Reshaping a nanobody against a Priestia immunity protein

Our target is a contact-dependent growth inhibition system immunity protein from Priestia.

Target sequence: MLEGKFERLRNFLLAYFNQDMESPEGALQEYIEENSEGAISTTLAQINTFLHEDLTEQVKEQFIEDNCDLYFPALELTPVEWLKQVQAELKSTLG

Starting nanobody, numbered sequentially along the chain: QVQLQESGGGLVQAGGSLRLSCAASGRGFSSYVMGWFRQAPGKEREFVTAINSDGDRTNYADSVKGRFTISRDNAKNTAYLQMNSLKPEDTAVYYCAGKLFSVRMSVENVLYWGQGTQVTVSS

Predicted complex (target, then binder):
Amino acid sequence: MLEGKFERLRNFLLAYFNQDMESPEGALQEYIEENSEGAISTTLAQINTFLHEDLTEQVKEQFIEDNCDLYFPALELTPVEWLKQVQAELKSTLG
Amino acid sequence: QVQLQESGGGLVQAGGSLRLSCAASGRGFSSYVMGWFRQAPGKEREFVTAINSDGDRTNYADSVKGRFTISRDNAKNTAYLQMNSLKPEDTAVYYCAGKLFSVRMSVENVLYWGQGTQVTVSS
């Protein structure tokens, strides 16, 4: 099941991108500050696996929307495009 | 689909000033980190500056610090680059760029690019 296989990604989204977040930028910065490089690397690896999973884009986007309280049309991004930006930011952090 | 359109480029004498604008389409502008890159003929596109979504954090390349200022007006969906004390080595095509999250922009993490505007600084 997607949620079992991607439990780390699910928990990351639920913990940091919920309705209590101040902003998506602040939430991601908080994650980076609160977690070790090893923990971030593990989350990043799961994001990479998820983005390459042999699933339709619609299934991937529903998973992200189900676990993330962002309103993606206001960003003019799909959930998958947004998650790729998260991926890029985490990669830059692990330099 | 977000589109970025630069304007304000042109020919200016060394020591002069120029202000570039980057107009964004759509409603999501206020959530984006905005920035500027430049590319001189035969060179790779290089980072110039970035400003975060609410405007309180900036990042400048060393070559432009003290001379260039990035700003934004979220009500107008526009970012600006004020270029002062221009030098011939500032001659390039200037590209507006957008991404999410931090002001740590690189060519590899940019989400949206503008079409570019030419800046030519004559001696």

Every structure here is computed, and every effect comes from comparing predicted interfaces rather than from measurement.

We begin with R27K and L111A in the nanobody. R27, in CDR1, makes a backbone hydrogen bond with the target's E76, while L111, in CDR3, rests against the target's L77 and Q85. This candidate outperforms the start in silico and becomes the running best. K27 keeps the bond and also lies against E76, and A111 touches Q85 but lets go of L77. Smaller side chains may fit more easily, though we cannot say which replacement matters.

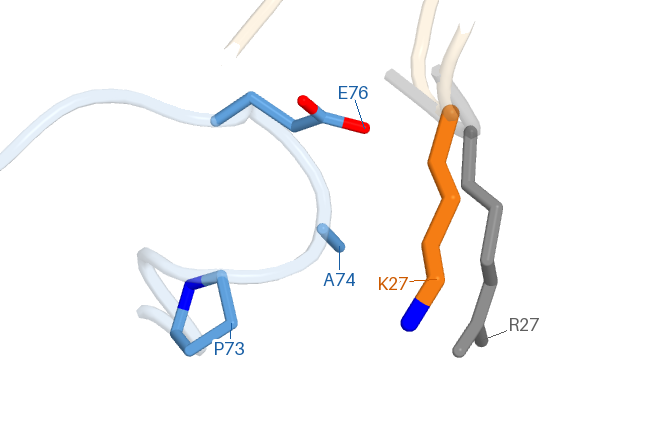
R27K beside target P73, A74 and E76, with the old side chain in gray, the new one in orange and target residues in blue. Here and below, any dashes link polar atoms that lie close in one sampled model; some don't hold up in repeat predictions, and the text doesn't count them.

Next come G28S in CDR1, and S106R and N109D in CDR3. G28 only grazes the target's A74, S106 has no lasting contact, and N109 makes a backbone hydrogen bond with target Q85. The modelled interaction gets stronger, so all three carry forward. S28 nestles against target L75 and E76, bonding to E76 through both backbone and hydroxyl. R106 brushes target A88, K91 and S92, and D109 keeps its bond while reaching A88. The new CDR1 contacts plausibly help offset losses elsewhere: R104's salt bridge to target E89, and A111's hold on Q85.

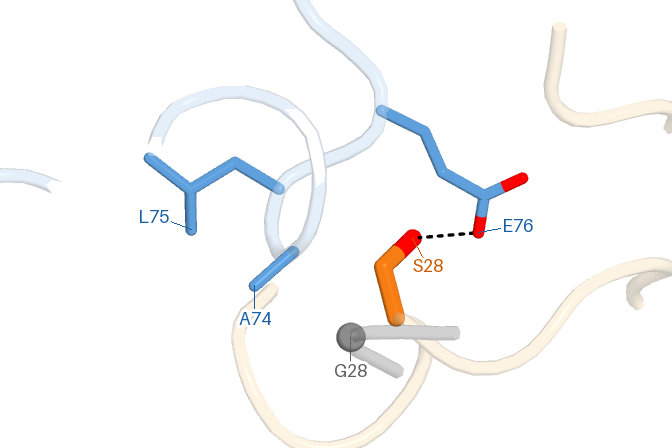
G28S with target A74, L75 and E76.

Now take S28T with A111N. S28 holds the target's L75 and E76, and A111 by now only skims target L77 and Q85. The candidate underperforms badly in silico, and the model cannot place it reliably. Threonine's extra methyl or asparagine's polar amide may fit poorly, but we have no contacts to check.

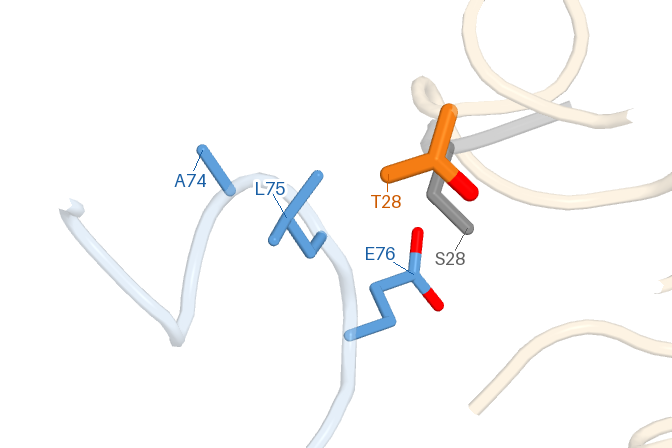
S28T with target A74, L75 and E76.

Let us turn to two aromatic residues, with Y32M and F101H. Y32, in CDR1, hydrogen-bonds to the backbone of target L75 and leans on L77. F101, in CDR3, sits among target P24, E25, L28, Q85, V86 and E89. The modelled interaction gets much weaker, with no trustworthy pose. Methionine lacks the hydroxyl and histidine brings polarity to a partly greasy pocket, so either could be responsible.

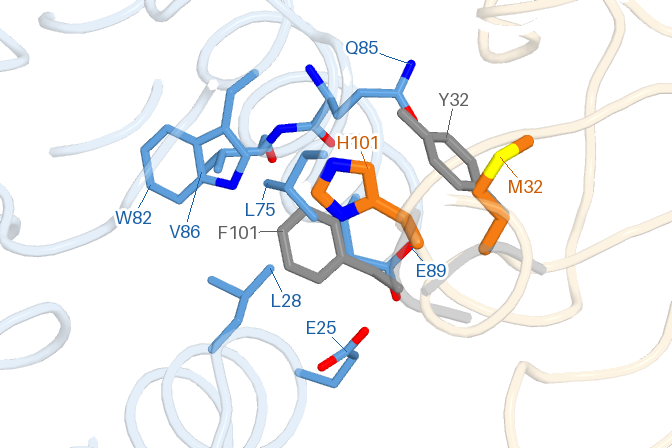
F101H and Y32M overlaid on the earlier pose, with target E25, L28, L75, W82, Q85, V86 and E89.

The following candidate pairs K27F with F101W. K27 has its backbone bond to target E76, and F101 fills the pocket by target L28 and V86. It falls far below the running best in silico and has no dependable placement. Tryptophan may be too bulky, although losing a positive charge near E76 could also contribute.

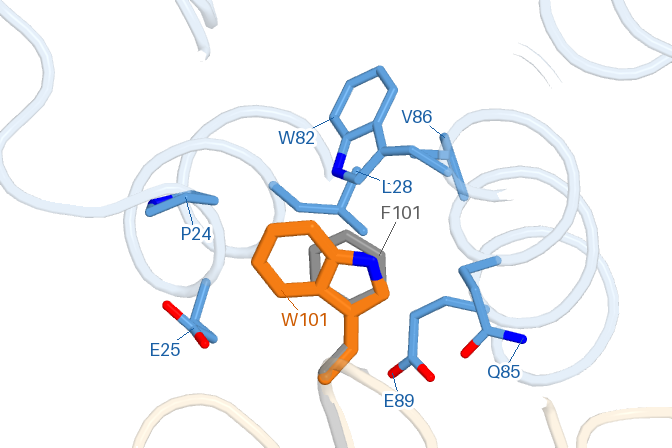
F101W overlaid on the earlier pose, with target P24, E25, L28, W82, Q85, V86 and E89.

Here S28T and A111N return, joined by D109E. S28 bonds to target E76, A111 lightly touches target L77 and Q85, and D109 contacts target Q85 and A88. Again the modelled interaction is much weaker and the pose uncertain. The other two replacements did this on their own, so we learn little about glutamate.

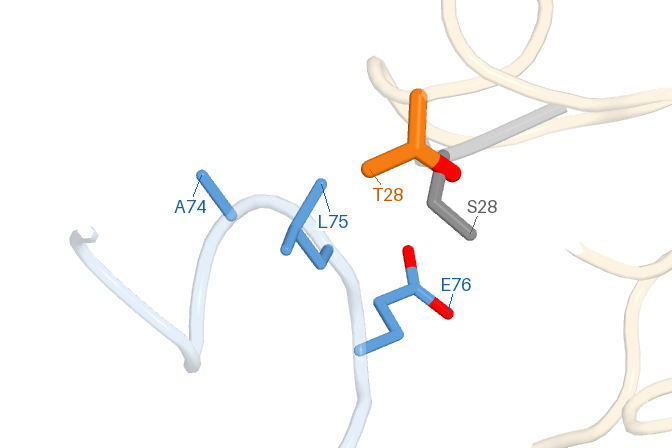
S28T beside target A74, L75 and E76.

Consider K99Y, D109S and Y112L, all in CDR3. K99 forms a salt bridge with target E89, D109 meets target Q85 and A88, and Y112 bonds to the backbone of target E76 while resting on L77. This candidate underperforms by a wide margin in silico, without a credible pose. Giving up both a charge pair and a tyrosine hydrogen bond is a likely cause.

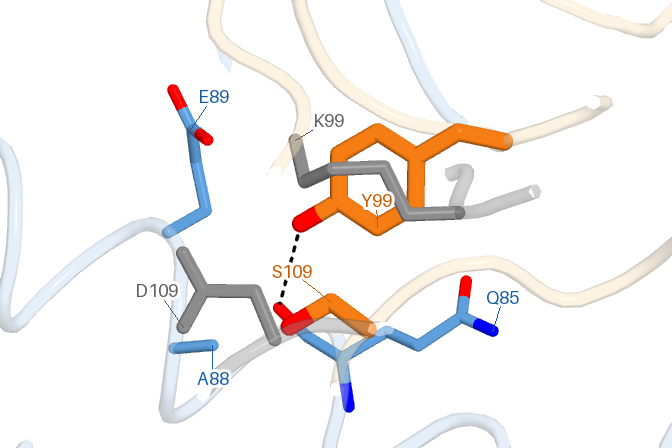
D109S and K99Y with target Q85, A88 and E89.

What about S28R, S102K and D109R? S28 and CDR3's S102 hydrogen-bond to the target's E76 and E89 respectively, and D109 lies by target Q85 and A88. The modelled interaction weakens sharply, and no reliable arrangement emerges. Positive charge might seem to suit those glutamates, but long side chains probably cannot reproduce the serines' close bonds.

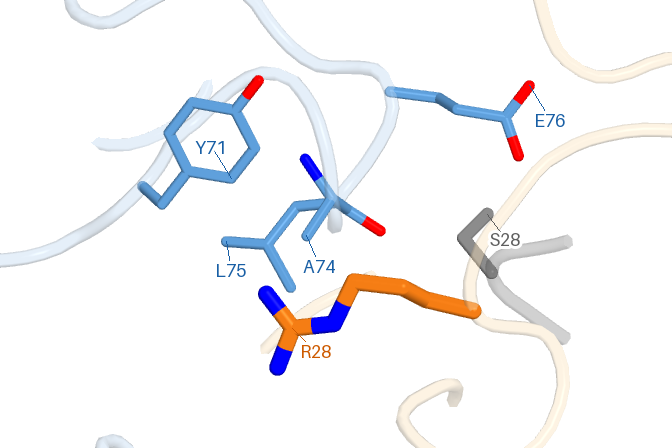
S28R overlaid on the earlier pose, with target Y71, A74, L75 and E76.

We move to D54S and D109Y. D54, in CDR2, has no persistent contact, and D109 has its backbone bond to target Q85 and touches A88. The candidate outperforms the running best in silico and takes its place. S54 still makes no lasting contact, while Y109 keeps the bond and spreads across target A88 and S92. R104 regains its salt bridge to target E89, and A111 settles back against Q85. The ring probably covers this helix better, and shedding two negative charges may suit an acidic target.

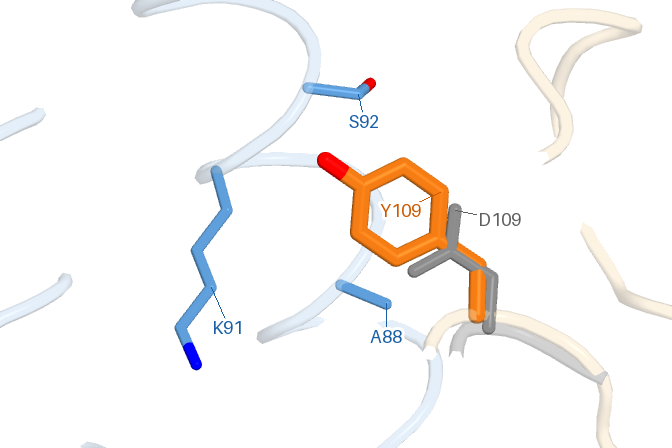
D109Y with target A88, K91 and S92.

From this design we try S28R, F101T and S102Q. S28 holds target L75 and E76, F101 occupies the pocket by target L28 and V86, and S102 bonds to target E89 through backbone and side chain. In silico it underperforms heavily, and its pose is unresolved. Threonine would probably leave the pocket underfilled, while both serines give way to longer residues.

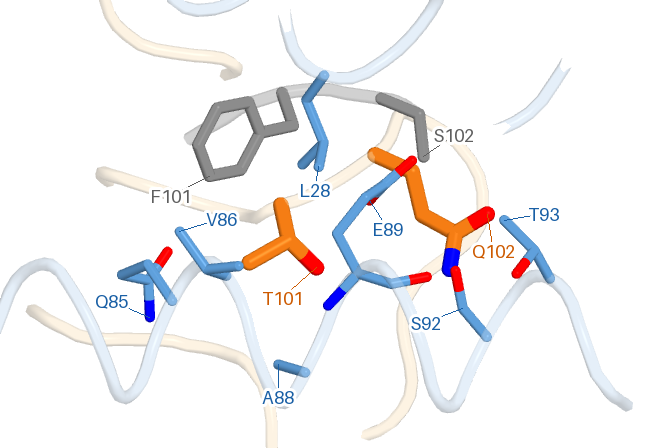
F101T and S102Q overlaid on the earlier pose, with target L28, Q85, V86, A88, E89, S92 and T93.

Next we have K27R, Y32F and V103P. K27 bonds to target E76, Y32 contacts target L75 and L77, and V103, in CDR3, has no stable partner. The modelled interaction gets far weaker. R27 keeps the backbone bond and F32 still touches L77, but the hydrogen bond to L75 is gone. That suggests the hydroxyl matters, although P103, which also lacks a stable partner, could strain the loop.

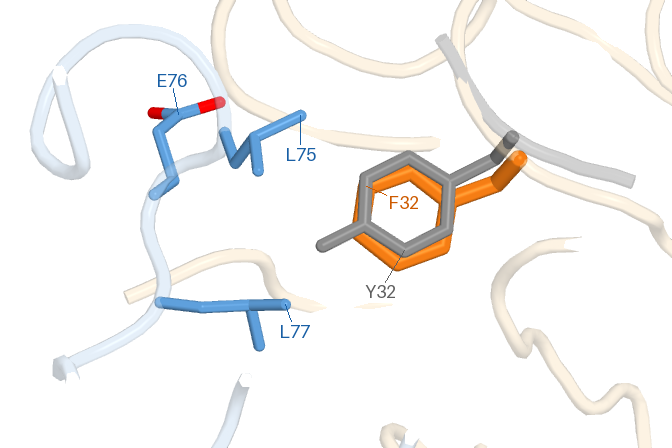
Y32F with target L75, E76 and L77.

Now come K27S and Y109E. K27 bonds through its backbone to target E76, and Y109 does so to target Q85 while covering A88 and S92. The candidate trails far behind in silico. Both backbone bonds survive, but E109 no longer reaches S92, R104 stops resting on it too, and A111 slips off Q85. Reduced coverage and a more negative binder near the target's glutamates may both cost something.

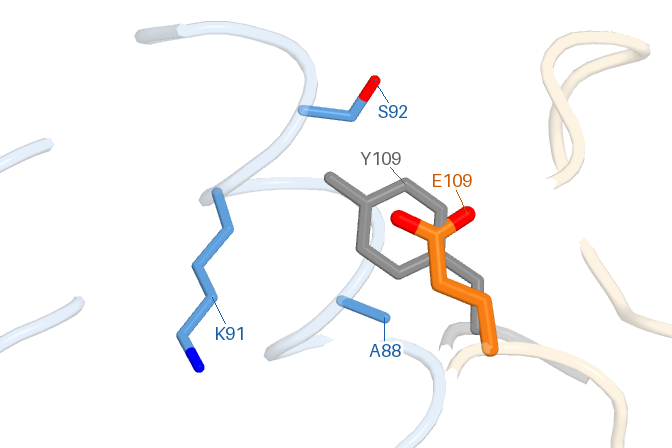
Y109E with target A88, K91 and S92.

Another candidate combines S28F, Y32I and S53K. S28 and Y32 hydrogen-bond to the target's L75–E76 stretch, and S53, in CDR2, just brushes target E25. The modelled interaction gets weaker. K53 gains a salt bridge to E25, but F28 lies against L75 and E76 without bonding, and I32 loses steady contact. The nanobody's K27 and Y112 lose their bonds to E76, while its Q3 bonds there instead and Y112 switches to L75. The gains apparently cannot repay the disrupted network.

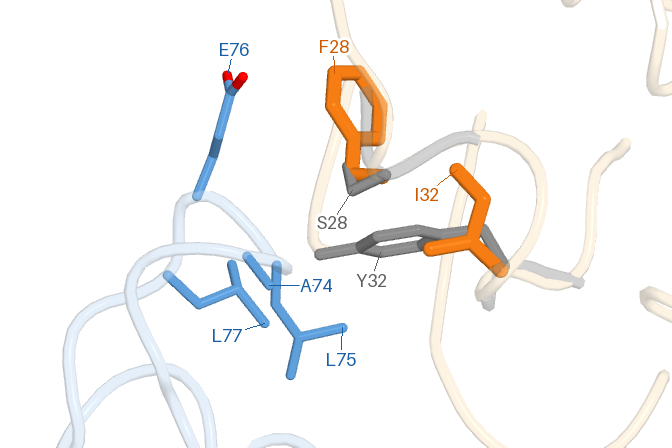
S28F and Y32I with target A74, L75, E76 and L77.

With K27R and A111L, we restore two starting residues. K27 has its bond to target E76, and A111 touches target Q85. This underperforms the running best in silico. R27 keeps the bond, L111 reaches target L77 again and F101 picks up target W82, but Y32 loses L77. Leucine may compete with Y32 for space, though the contacts do not clearly explain the result. It does agree with our first comparison.

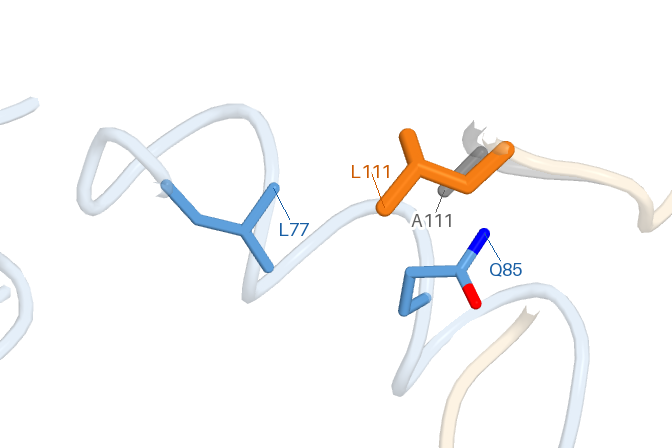
A111L with target L77 and Q85.

Take L100I and Y112T, both in CDR3. L100 lies against target L77 and Q85, with a backbone bond to Q85, and Y112 holds target E76 and L77. The modelled interaction becomes much weaker. I100 preserves leucine's contacts, whereas T112 makes no lasting ones and Y32 comes off L77. The nanobody's Q1 finds target E76 and E81, evidently without compensating. The missing tyrosine is the likelier cause.

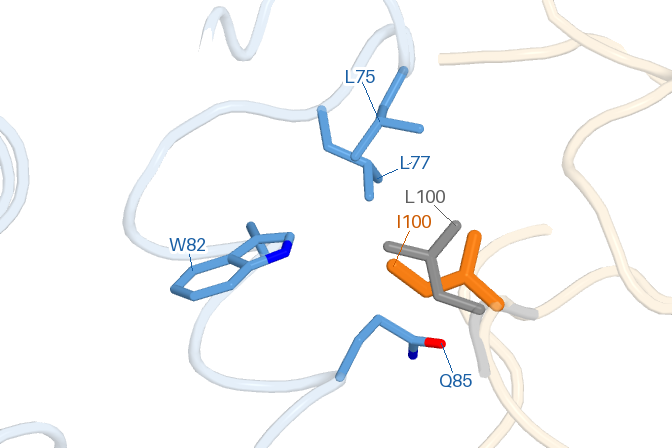
L100I with target L75, L77, W82 and Q85.

Then we have S28G and S102H, replacing the serines that bond to target E76 and E89. The candidate underperforms severely in silico and cannot be placed with confidence. Glycine removes a hydroxyl, but the starting design managed with it, so crowding by histidine near E89 is a reasonable suspect.

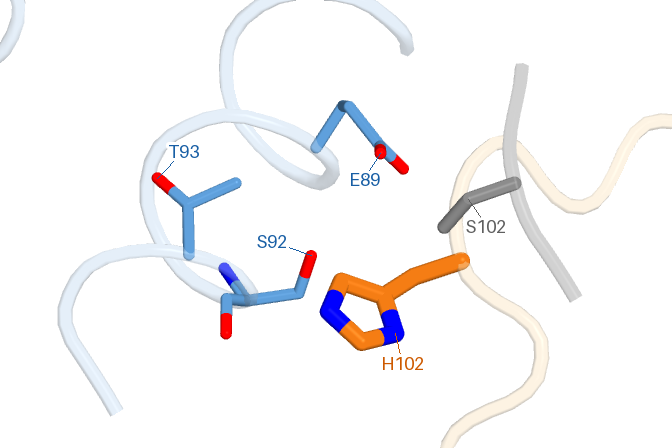
S102H overlaid on the earlier pose, with target E89, S92 and T93.

Now consider Y109F with Y112D. Y109 covers target A88 and S92, while Y112 rests on target L77 and bonds to the E76 backbone. The modelled interaction is far weaker, with no convincing pose. Phenylalanine at least keeps a ring, so suspicion falls on aspartate, which removes one and puts negative charge near E76.

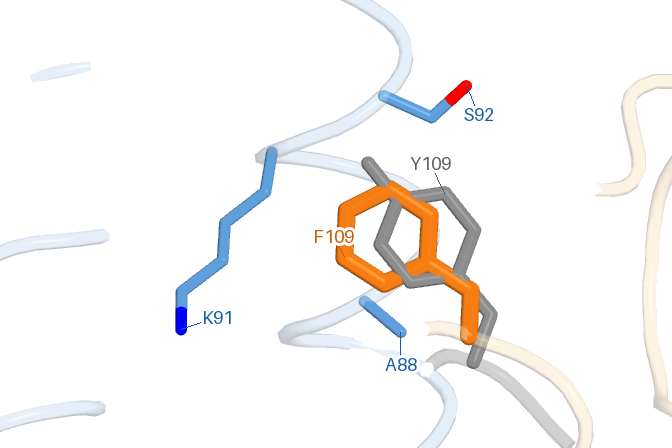
Y109F with target A88, K91 and S92.

We also try S53T with F101W. S53 skims target E25, and F101 sits among target E25, L28, Q85, V86 and E89. In silico this lands far below the running best, and the placement is unreliable. Tryptophan has now given this result with two different partners, which suggests a pocket too tight for it.

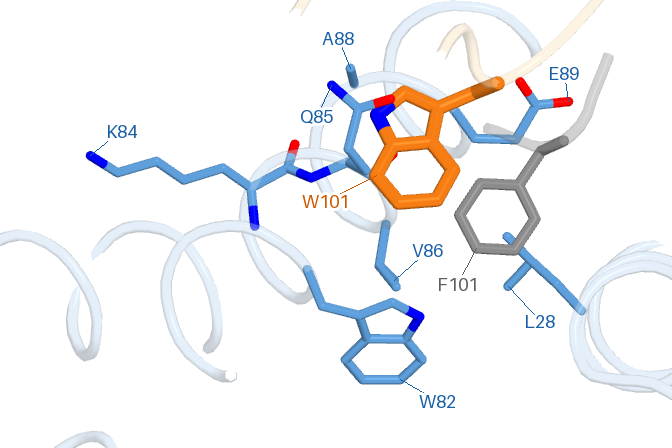
F101W overlaid on the earlier pose, with target L28, W82, K84, Q85, V86, A88 and E89.

The overall best carries R27K, G28S, D54S, S106R, N109Y and L111A. It far outperforms the start in silico, and its interface is predicted with confidence.

Its sequence: QVQLQESGGGLVQAGGSLRLSCAASGKSFSSYVMGWFRQAPGKEREFVTAINSSGDRTNYADSVKGRFTISRDNAKNTAYLQMNSLKPEDTAVYYCAGKLFSVRMRVEYVAYWGQGTQVTVSS

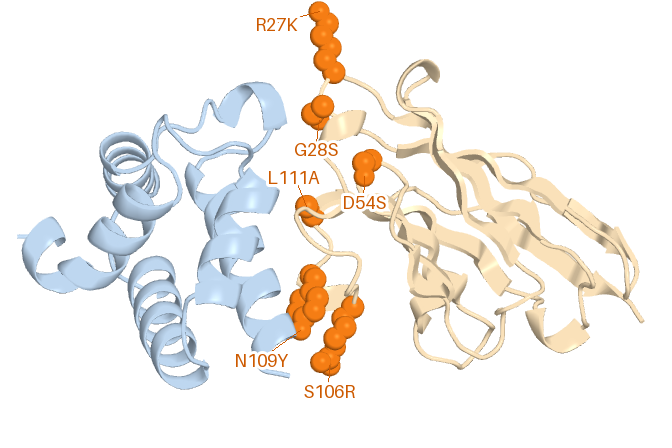
The final complex, with the target in pale blue, the nanobody in pale orange and side chains that differ from the start as orange spheres.

So what does this target want? Replacements always came in groups, so these preferences are inferences. Along the target's L75, E76 and L77, the predictions favor a small hydrogen-bonding serine at binder position 28 and tyrosines at 32 and 112, whose rings rest on L77 while their hydroxyls reach the backbone. They also prefer K27 with a small A111 over the original arginine and leucine.

Along the target helix running from Q85 to S92, the predictions favor a hydrophobic L100 against Q85, and F101 in the pocket by L28 and V86. Target E89 is best met by positive K99 and R104 together with a compact S102, and target A88 and S92 by the broad ring of Y109.

They argue against resizing F101 or making it polar, enlarging the serines at 28 and 102, giving up the tyrosines at 32 and 112, and putting acidic side chains at 109 or 112. In these models, preserving the close hydrogen bonds and snug rings appears to matter more than adding bulk or an extra salt bridge.